The starting design is a nanobody that lays CDR3 along a strand of its target, while CDR1 and CDR2 reach a nearby helix. The target is S-adenosylmethionine decarboxylase proenzyme from Candidatus Firestonebacteria.

Target sequence: MKTIAWHISSKLHKCDPNKLNDFCFIQGVCLESVRVARFNLVNSAAYHHRLPNGKHQGISAVFIIEESHIAIYTYPEYGFAMLDILTCGSEEAAHKCHDFIVKQLKPGSIEKDNGEISGDFIPLKGWKSC

Starting nanobody: QVQLVESGGGSVQAGGSLRLSCAASGRIFSLLAMAWFRQAPGKERENVAVISRLFDTTYYAESVKGRFTISRDNAKNTVYLQMNSLKPEDTAVYYCAASTRFSSAGLSEDAVDYWGQGTQVTVSS

Computed backbone of the complex, before any changes:
């Protein structure tokens, strides 16, 4: 039995919609969480969604780290955000990353699910264990 | 896996004070809230107070506001309930609770992930 990853999925309710719709703020918070957790950023992509009237509403952002990823999706119209962290790093680092982002968004309530990805993992013939 | 151990319960005269403690151990970094519940004889268990792990946010039931204070000591992974101006209606079994959920409006029983064994508090008139 080997644990290969840790997963945290959070639903953040009753957030400030202005913070959730602030493109620079959301990206900055997520980038800083990478540093706080001592993860290594590889690449990222972010998109500030547009309504039919051209106004920006809601953000999707994904940050690829050597340890896997951080993803956030904001719904300012509901005061709601989804946060997803997958890492092959330490469980503690995953929670530090999560907790940093949550502290910046200050939700009124949180639904957090977390677990480990475990199994009898044996590398296939000709492939190396990482 | 989180374990919760309460202490500090006992008997006291009305108007007196008690301080309950709840020591948490195990994988506590998954938690977002610690709480106290109580169950009086013949009544349903009710949320008395909540403290968030990440913020300074607390919640208190109306029946205890101004009399009870929830606090924590991060170095000891321990949560406290300071109960002042105790009344006979505060007589109950008090349970420590922990959750991976948080709400500033209190914590419902079904949101609790871990319970302590409970400690009896008896307030005589």
């Amino acid at each position: 039995m080997k644990t290969i990853a840790w997963h945290i999925s959070s639903k953040l309710h009753k957030c400030d919609p202005n913070k959730l719709n602030d493109f620079c703020f959301i990206q900055g918070v997520c980038l800083e969480s990478v540093r706080v957790a001592r993860f290594n950023l590889v690449n990222s992509a972010a998109y500030h969604h547009r309504l039919p009237n051209g106004k920006h509403q809601g953000i999707s952002a994904v940050f690829i780290i050597e340890e896997s990823h951080i993803a956030i999706y904001t719904y300012p119209e509901y005061g709601f955000a989804m946060l997803d962290i997958l890492t092959c790093g330490s469980e503690e680092a995953a929670h530090k990353c999560h907790d940093f982002i949550v502290k910046q968004l200050k939700p009124g309530s949180i639904e957090k699910d977390n677990g480990e990805i475990s199994g009898d993992f044996i590398p296939l013939k000709g492939w190396k264990s990482c | 896996q989180v374990q919760l151990v309460e202490s500090g319960g006992g008997s006291v005269q009305a108007g007196g004070s008690l301080r309950l403690s709840c020591a948490a151990s195990g994988r506590i970094f998954s938690l977002l809230a610690m709480a106290w519940f109580r169950q009086a004889p013949g009544k349903e268990r009710e949320n008395v107070a909540v403290i968030s792990r990440l913020f300074d946010t607390t919640y208190y039931a109306e029946s205890v506001k101004g009399r009870f204070t929830i606090s924590r000591d991060n170095a000891k992974n321990t949560v406290y309930l300071q109960m002042n101006s105790l009344k006979p209606e505060d007589t109950a079994v008090y349970y420590c609770a922990a959750s991976t959920r948080f709400s500033s409006a209190g914590l419902s029983e079904d949101a609790v992930d871990y319970w302590g064994q409970g400690t009896q508090v008896t307030v005589s008139s």

Every structure and every verdict on binding here comes from computation, not experiment. Residues are numbered sequentially along each chain, without an antibody scheme.

In CDR1, R27 forms a salt bridge with target E91, F29 rests against target E91 and H95, S30 makes a backbone hydrogen bond to target K112, and L32 covers target I110 and K112. In CDR2, R53 pairs with target D99, L54 lies on the helix, and F55 meets target K103 and K106. In CDR3, T100, F102 and S104 hydrogen bond to the target backbone at K112, I110 and G108, respectively. Each mutant is built from, and compared with, the best design so far, called the parent sequence.

Q: What happens with F29G and L54I?

A: This mutant comes out ahead in the prediction and becomes the parent sequence. G29 trades the ring's packing for backbone hydrogen bonds to target H95 and K112, and binder S30 gains one to target N114, perhaps because glycine lets the loop settle closer. I54 keeps target D99 and K103 but loses V102, while binder F55 shifts from target K103 to P107. Neither mutation can be credited alone.

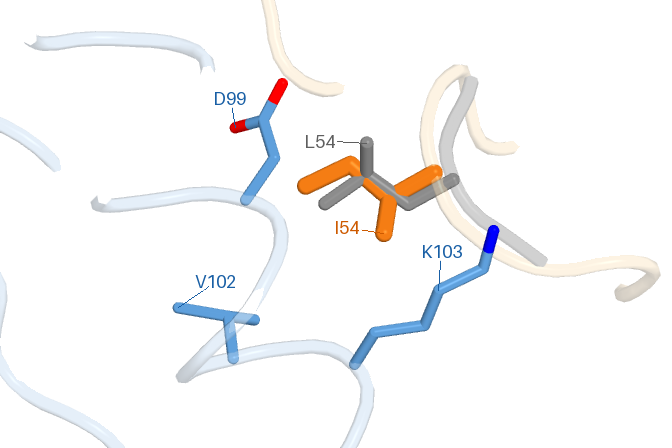
L54I beside target D99, V102 and K103, with the old side chain gray, the new one orange and target residues blue. Each close-up shows one of several predicted models, with close polar atoms joined by dashes; only those that persist from model to model count as bonds in the text.

Q: How do R27I, S30L and R101E fare?

A: They score far below the parent sequence. The mutant cannot be placed reliably, so its contacts are unknown. Isoleucine cannot keep the salt bridge to target E91, and E101 may bring a repelling charge near target E111.

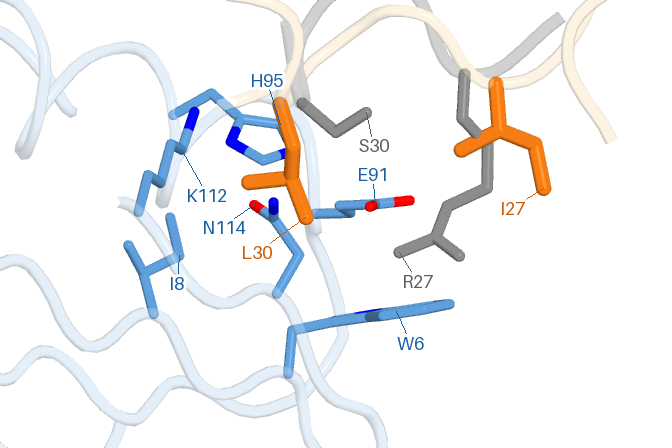
S30L and R27I overlaid on the parent pose, near target E91, H95, K112 and N114.

Q: What about R27W with F102L?

A: The pair is predicted to weaken binding greatly, and no trustworthy arrangement emerges. Losing the charge facing target E91 could matter, as could losing the ring against target I110.

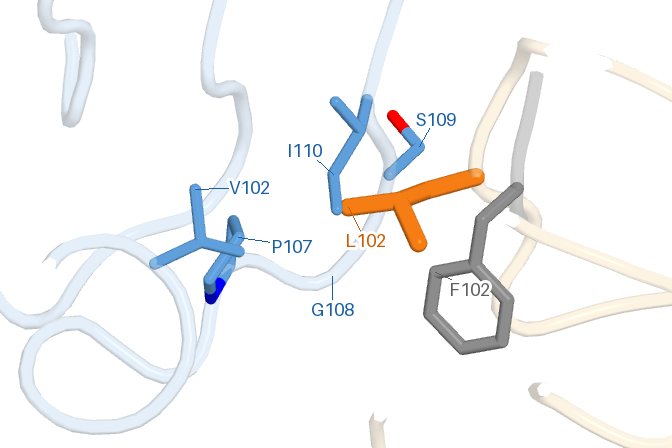
F102L overlaid on the parent pose, near target V102, P107 and I110.

Q: Suppose the mutations are L32R and R101L?

A: The mutant comes out far behind, with its position unresolved. Binder L32 lies against target I110 and K112, where arginine would plausibly disturb nonpolar packing and repel the lysine. Binder R101 only grazes the target in the parent.

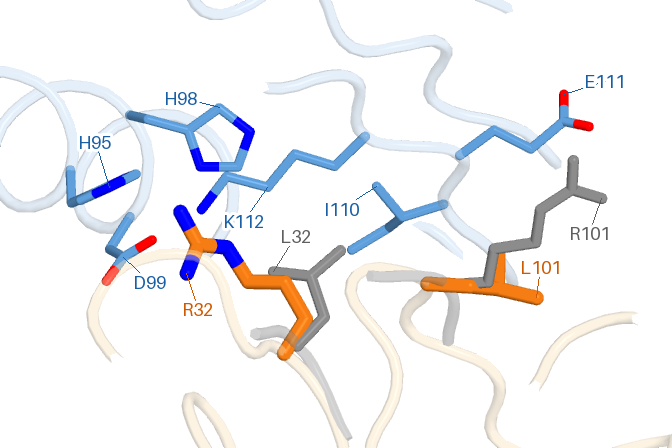
L32R and R101L on the parent pose, with target I110, E111 and K112.

Q: What do S30H and I54L do?

A: They score far below the parent sequence. H30 still touches target N114 but loses the backbone hydrogen bonds to it and to K112, and binder T100 no longer rests against that lysine. L54 regains target V102, so the visible losses center on the strand, where histidine may be too bulky.

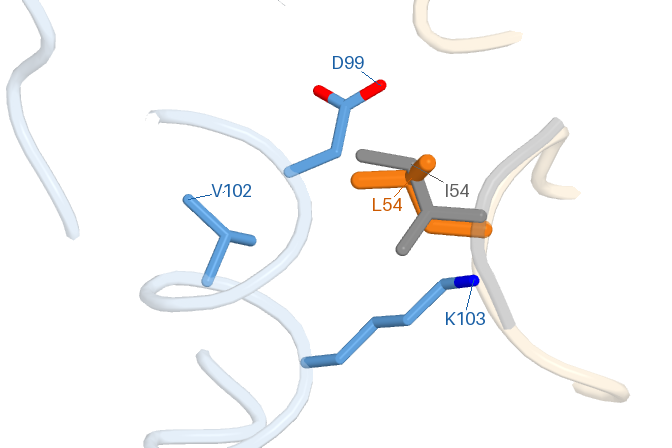
I54L beside target D99, V102 and K103.

Q: Where do R27S, L31A and I54P land?

A: Far behind in the prediction, without a dependable model of the complex. Serine cannot supply the salt bridge to target E91, and proline may distort CDR2 where it meets the helix. Binder L31 has little contact to lose.

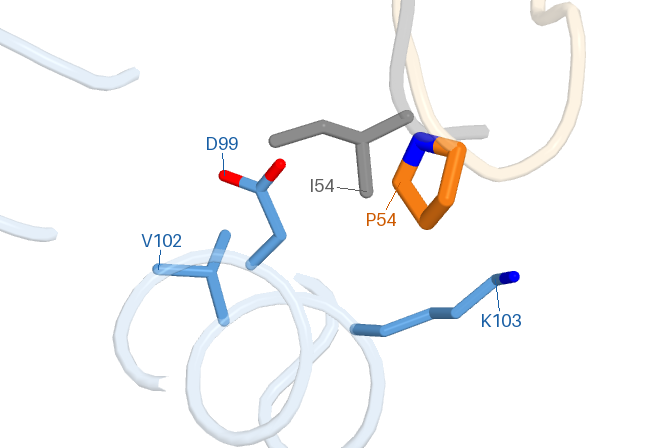
I54P on the parent pose, with target D99, V102 and K103.

Q: And L32P together with F102Y?

A: These are predicted to weaken binding sharply, and the placement is uncertain. Both original side chains lie against target I110. Tyrosine preserves a ring, whereas proline shortens the side chain and constrains the backbone, making it the likelier cause.

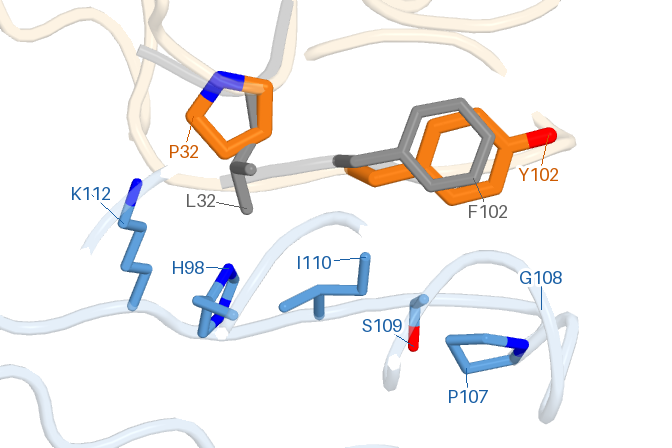
F102Y and L32P on the parent pose, near target H98, I110 and K112.

Q: What follows from S30N and I54W?

A: The mutant scores far below its parent, and its contacts cannot be read with confidence. Both side chains grow, which might crowd CDR1 against target N114 and CDR2 against target D99 and K103.

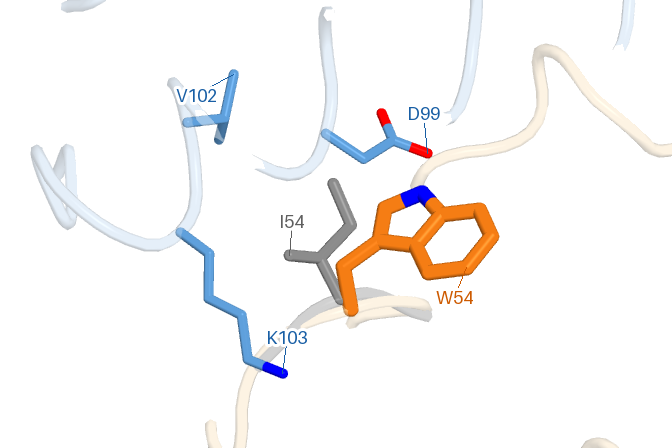
I54W with target D99, V102 and K103.

Q: What if two rings are replaced, through F55V and F102T?

A: This mutant comes out behind in the prediction. F55 nestles against target V102, P107 and I110, a patch that valine at most skims. T102 hydrogen bonds to the backbone of target I110 but loses the ring's packing and the backbone pairing, and binder S104 loses its bond to target G108.

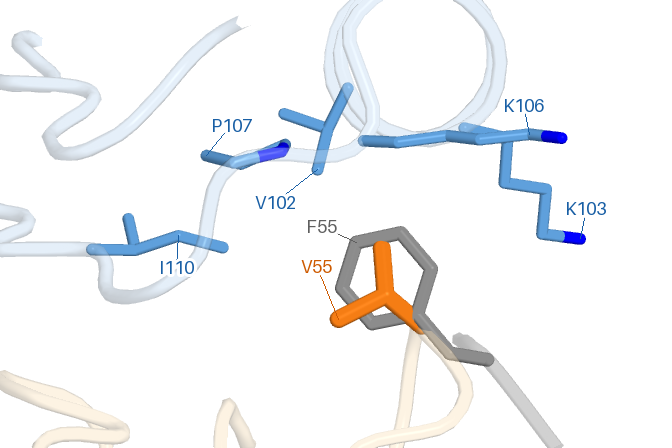
F55V among target V102, K103, K106, P107 and I110.

Q: How does R101F with F102K compare?

A: It scores far lower, and the nanobody finds no convincing placement. Lysine replaces a ring beside target I110 and adds charge near a lysine-rich surface, but no contacts are available to separate the two mutations.

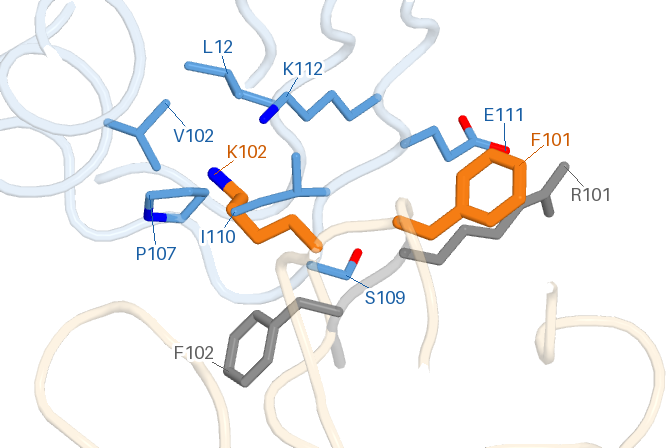
F102K and R101F on the parent pose, near target I110, E111 and K112.

Q: What happens when I54L and F102Y are combined?

A: The prediction is about level, and the parent sequence stays. Y102 keeps the backbone pairing and packing at target I110, and L54 adds target V102. Elsewhere, binder R101 gains contact while S30 and F55 lose some. This suggests that S30H and L32P, the earlier partners of these mutations, drive those earlier drops.

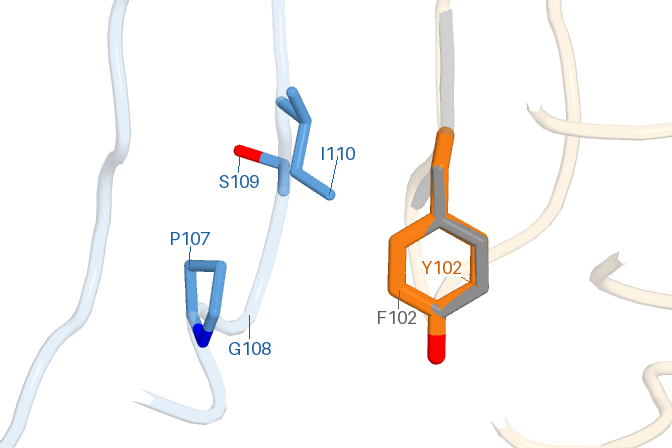
F102Y beside target P107, G108, S109 and I110.

Q: What is the effect of R27G and S103L?

A: The mutant falls far behind, with no reliable geometry. Binder S103 has only slight contact with the target, whereas R27 holds the salt bridge to target E91. Every mutant lacking that arginine fares badly, though each carries other mutations too.

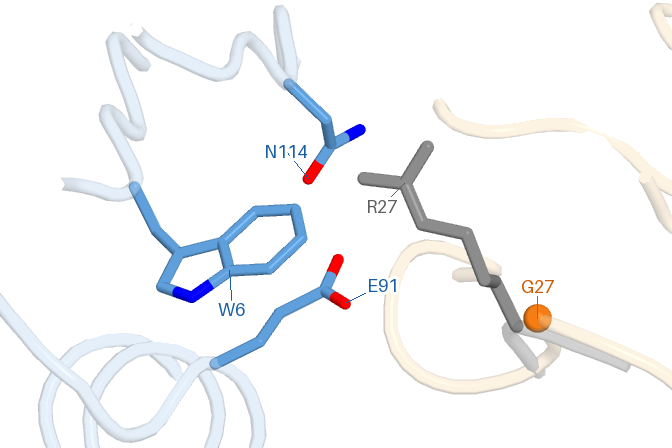
R27G on the parent pose, with target W6, E91 and N114.

Q: How about F55Q, F102E and S104N?

A: Together they are predicted to strengthen binding, and all three enter the parent sequence. Q55 stays against target V102 and adds a hydrogen bond to the backbone of target P107. E102 gives up the ring's packing but preserves the backbone pairing with target I110. N104 keeps its bond to target G108 and now also rests against it. The credit cannot be divided, but neither ring appears essential.

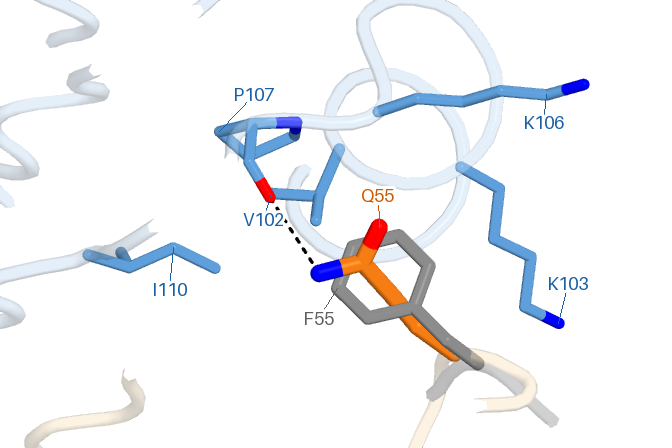
F55Q among target V102, K103, K106, P107 and I110.

Q: What do I54R and T100I bring?

A: A score far below the parent sequence, and no clear docking. Binder T100 holds target K112 through packing, backbone pairing and a side-chain hydrogen bond, for which isoleucine lacks the hydroxyl. Arginine may also fit poorly where I54 meets target D99 and V102.

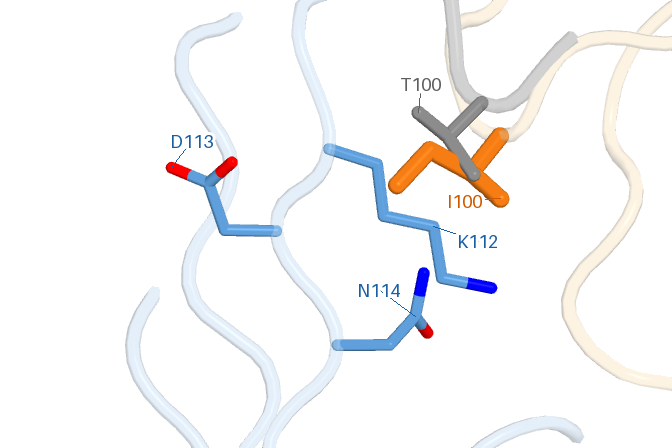
T100I on the parent pose, with target K112, D113 and N114.

Q: And if the mutations are S30R and S103I?

A: Binding is predicted to weaken greatly. R30 loses the backbone hydrogen bonds to target K112 and N114, and binder T100 loses its whole grip on target K112. I103 only brushes target G108, and a new salt bridge from binder R27 to target E116 does not compensate. As with histidine, bulk at binder position 30 seems to pry the loops off the strand.

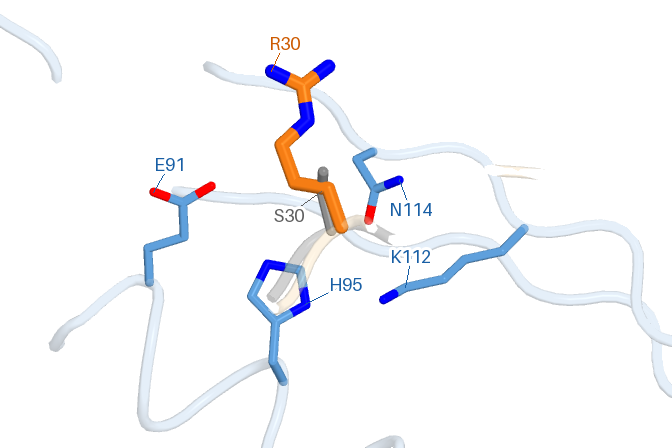
S30R near target E91, H95, K112 and N114.

Q: Where does L32I with S103D land?

A: It comes out ahead in the prediction, and both mutations are carried forward. I32 keeps leucine's contacts with target I110 and K112. Where serine hardly reaches the target, D103 forms a salt bridge with target K14 and lies against target S109 with a hydrogen bond. Binder E102 and N104 gain hydrogen bonds to target S109 and K14, respectively. The contacts point toward the aspartate, although no mutant isolates it.

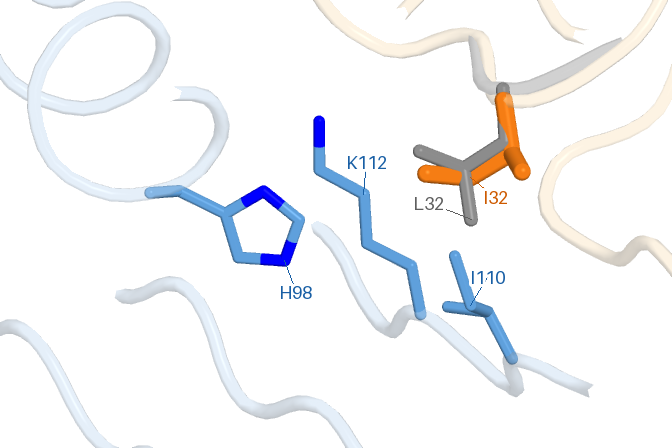
L32I beside target H98, I110 and K112.

Q: What comes of I32Y and E102Q?

A: The mutant scores far below its parent, and its position is in doubt. Tyrosine may be too large for the space beside target I110 and K112. Glutamine keeps glutamate's shape, but the lost charge could also matter.

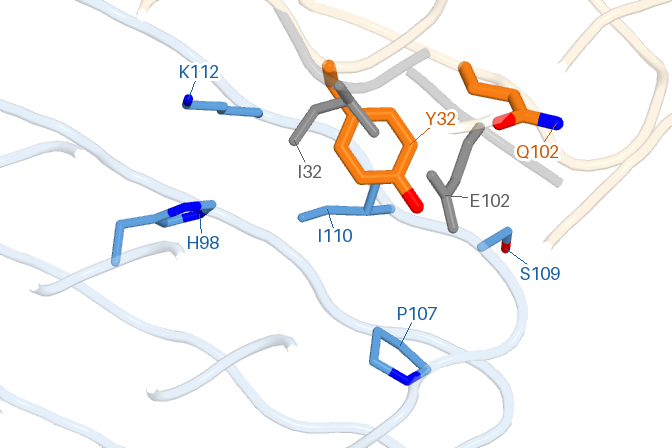
I32Y and E102Q with target H98, P107, S109, I110 and K112.

Q: How do G29S and D103Y fare?

A: They come out behind in the prediction. S29 touches target E92 and H95 but lacks glycine's backbone hydrogen bonds. Y103 gains backbone pairing and packing with target I110 while giving up the salt bridge to target K14 and the bond to S109. The new contacts apparently do not repay the polar ones lost.

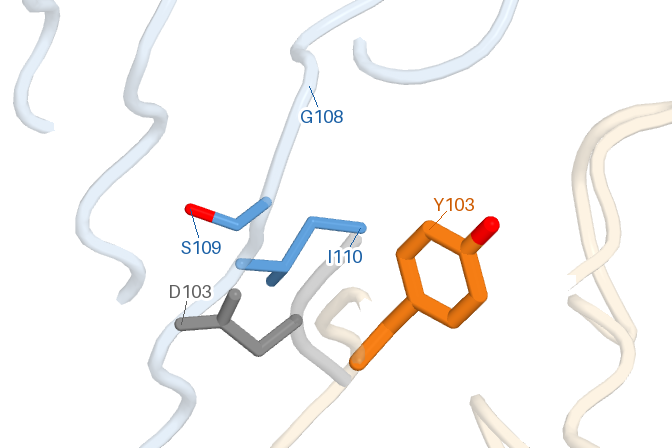
D103Y near target G108, S109 and I110, with the parent overlaid on the mutant's pose.

The best design carries F29G, L32I, L54I, F55Q, F102E, S103D and S104N. It scores far above the start, and its interface is predicted with confidence.

Final nanobody: QVQLVESGGGSVQAGGSLRLSCAASGRIGSLIAMAWFRQAPGKERENVAVISRIQDTTYYAESVKGRFTISRDNAKNTVYLQMNSLKPEDTAVYYCAASTREDNAGLSEDAVDYWGQGTQVTVSS

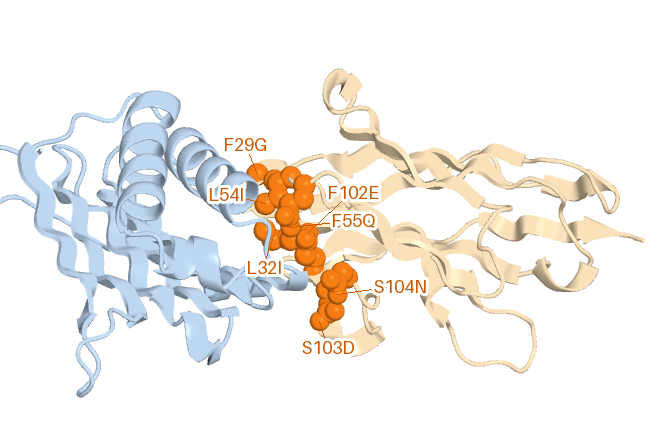
The final complex, with the target pale blue, the binder pale orange and side chains that differ from the start as orange spheres.

The predictions favor a binder that follows the target strand from G108 to N114 with hydrogen bonds. In CDR3, T100, E102 and N104 pair with that backbone, while R101 and D103 meet opposite charges on target E111 and K14. Binder position 102 accommodates phenylalanine, tyrosine or glutamate in designs that keep its backbone pairing.

In CDR1, they favor arginine at 27 facing target E91, small residues at 29 and 30, and leucine or isoleucine at 32. In CDR2, they favor leucine or isoleucine at 54 against the helix, and a side chain at 55 long enough to reach target V102 and P107, as glutamine does. Binder R53 pairs with target D99 but is never varied.

Because the mutations come in groups, the cautions are inferences: avoid removing the binder's R27 charge or T100 hydroxyl, enlarging positions 29 and 30, or putting proline, arginine or a large ring at 32 or 54.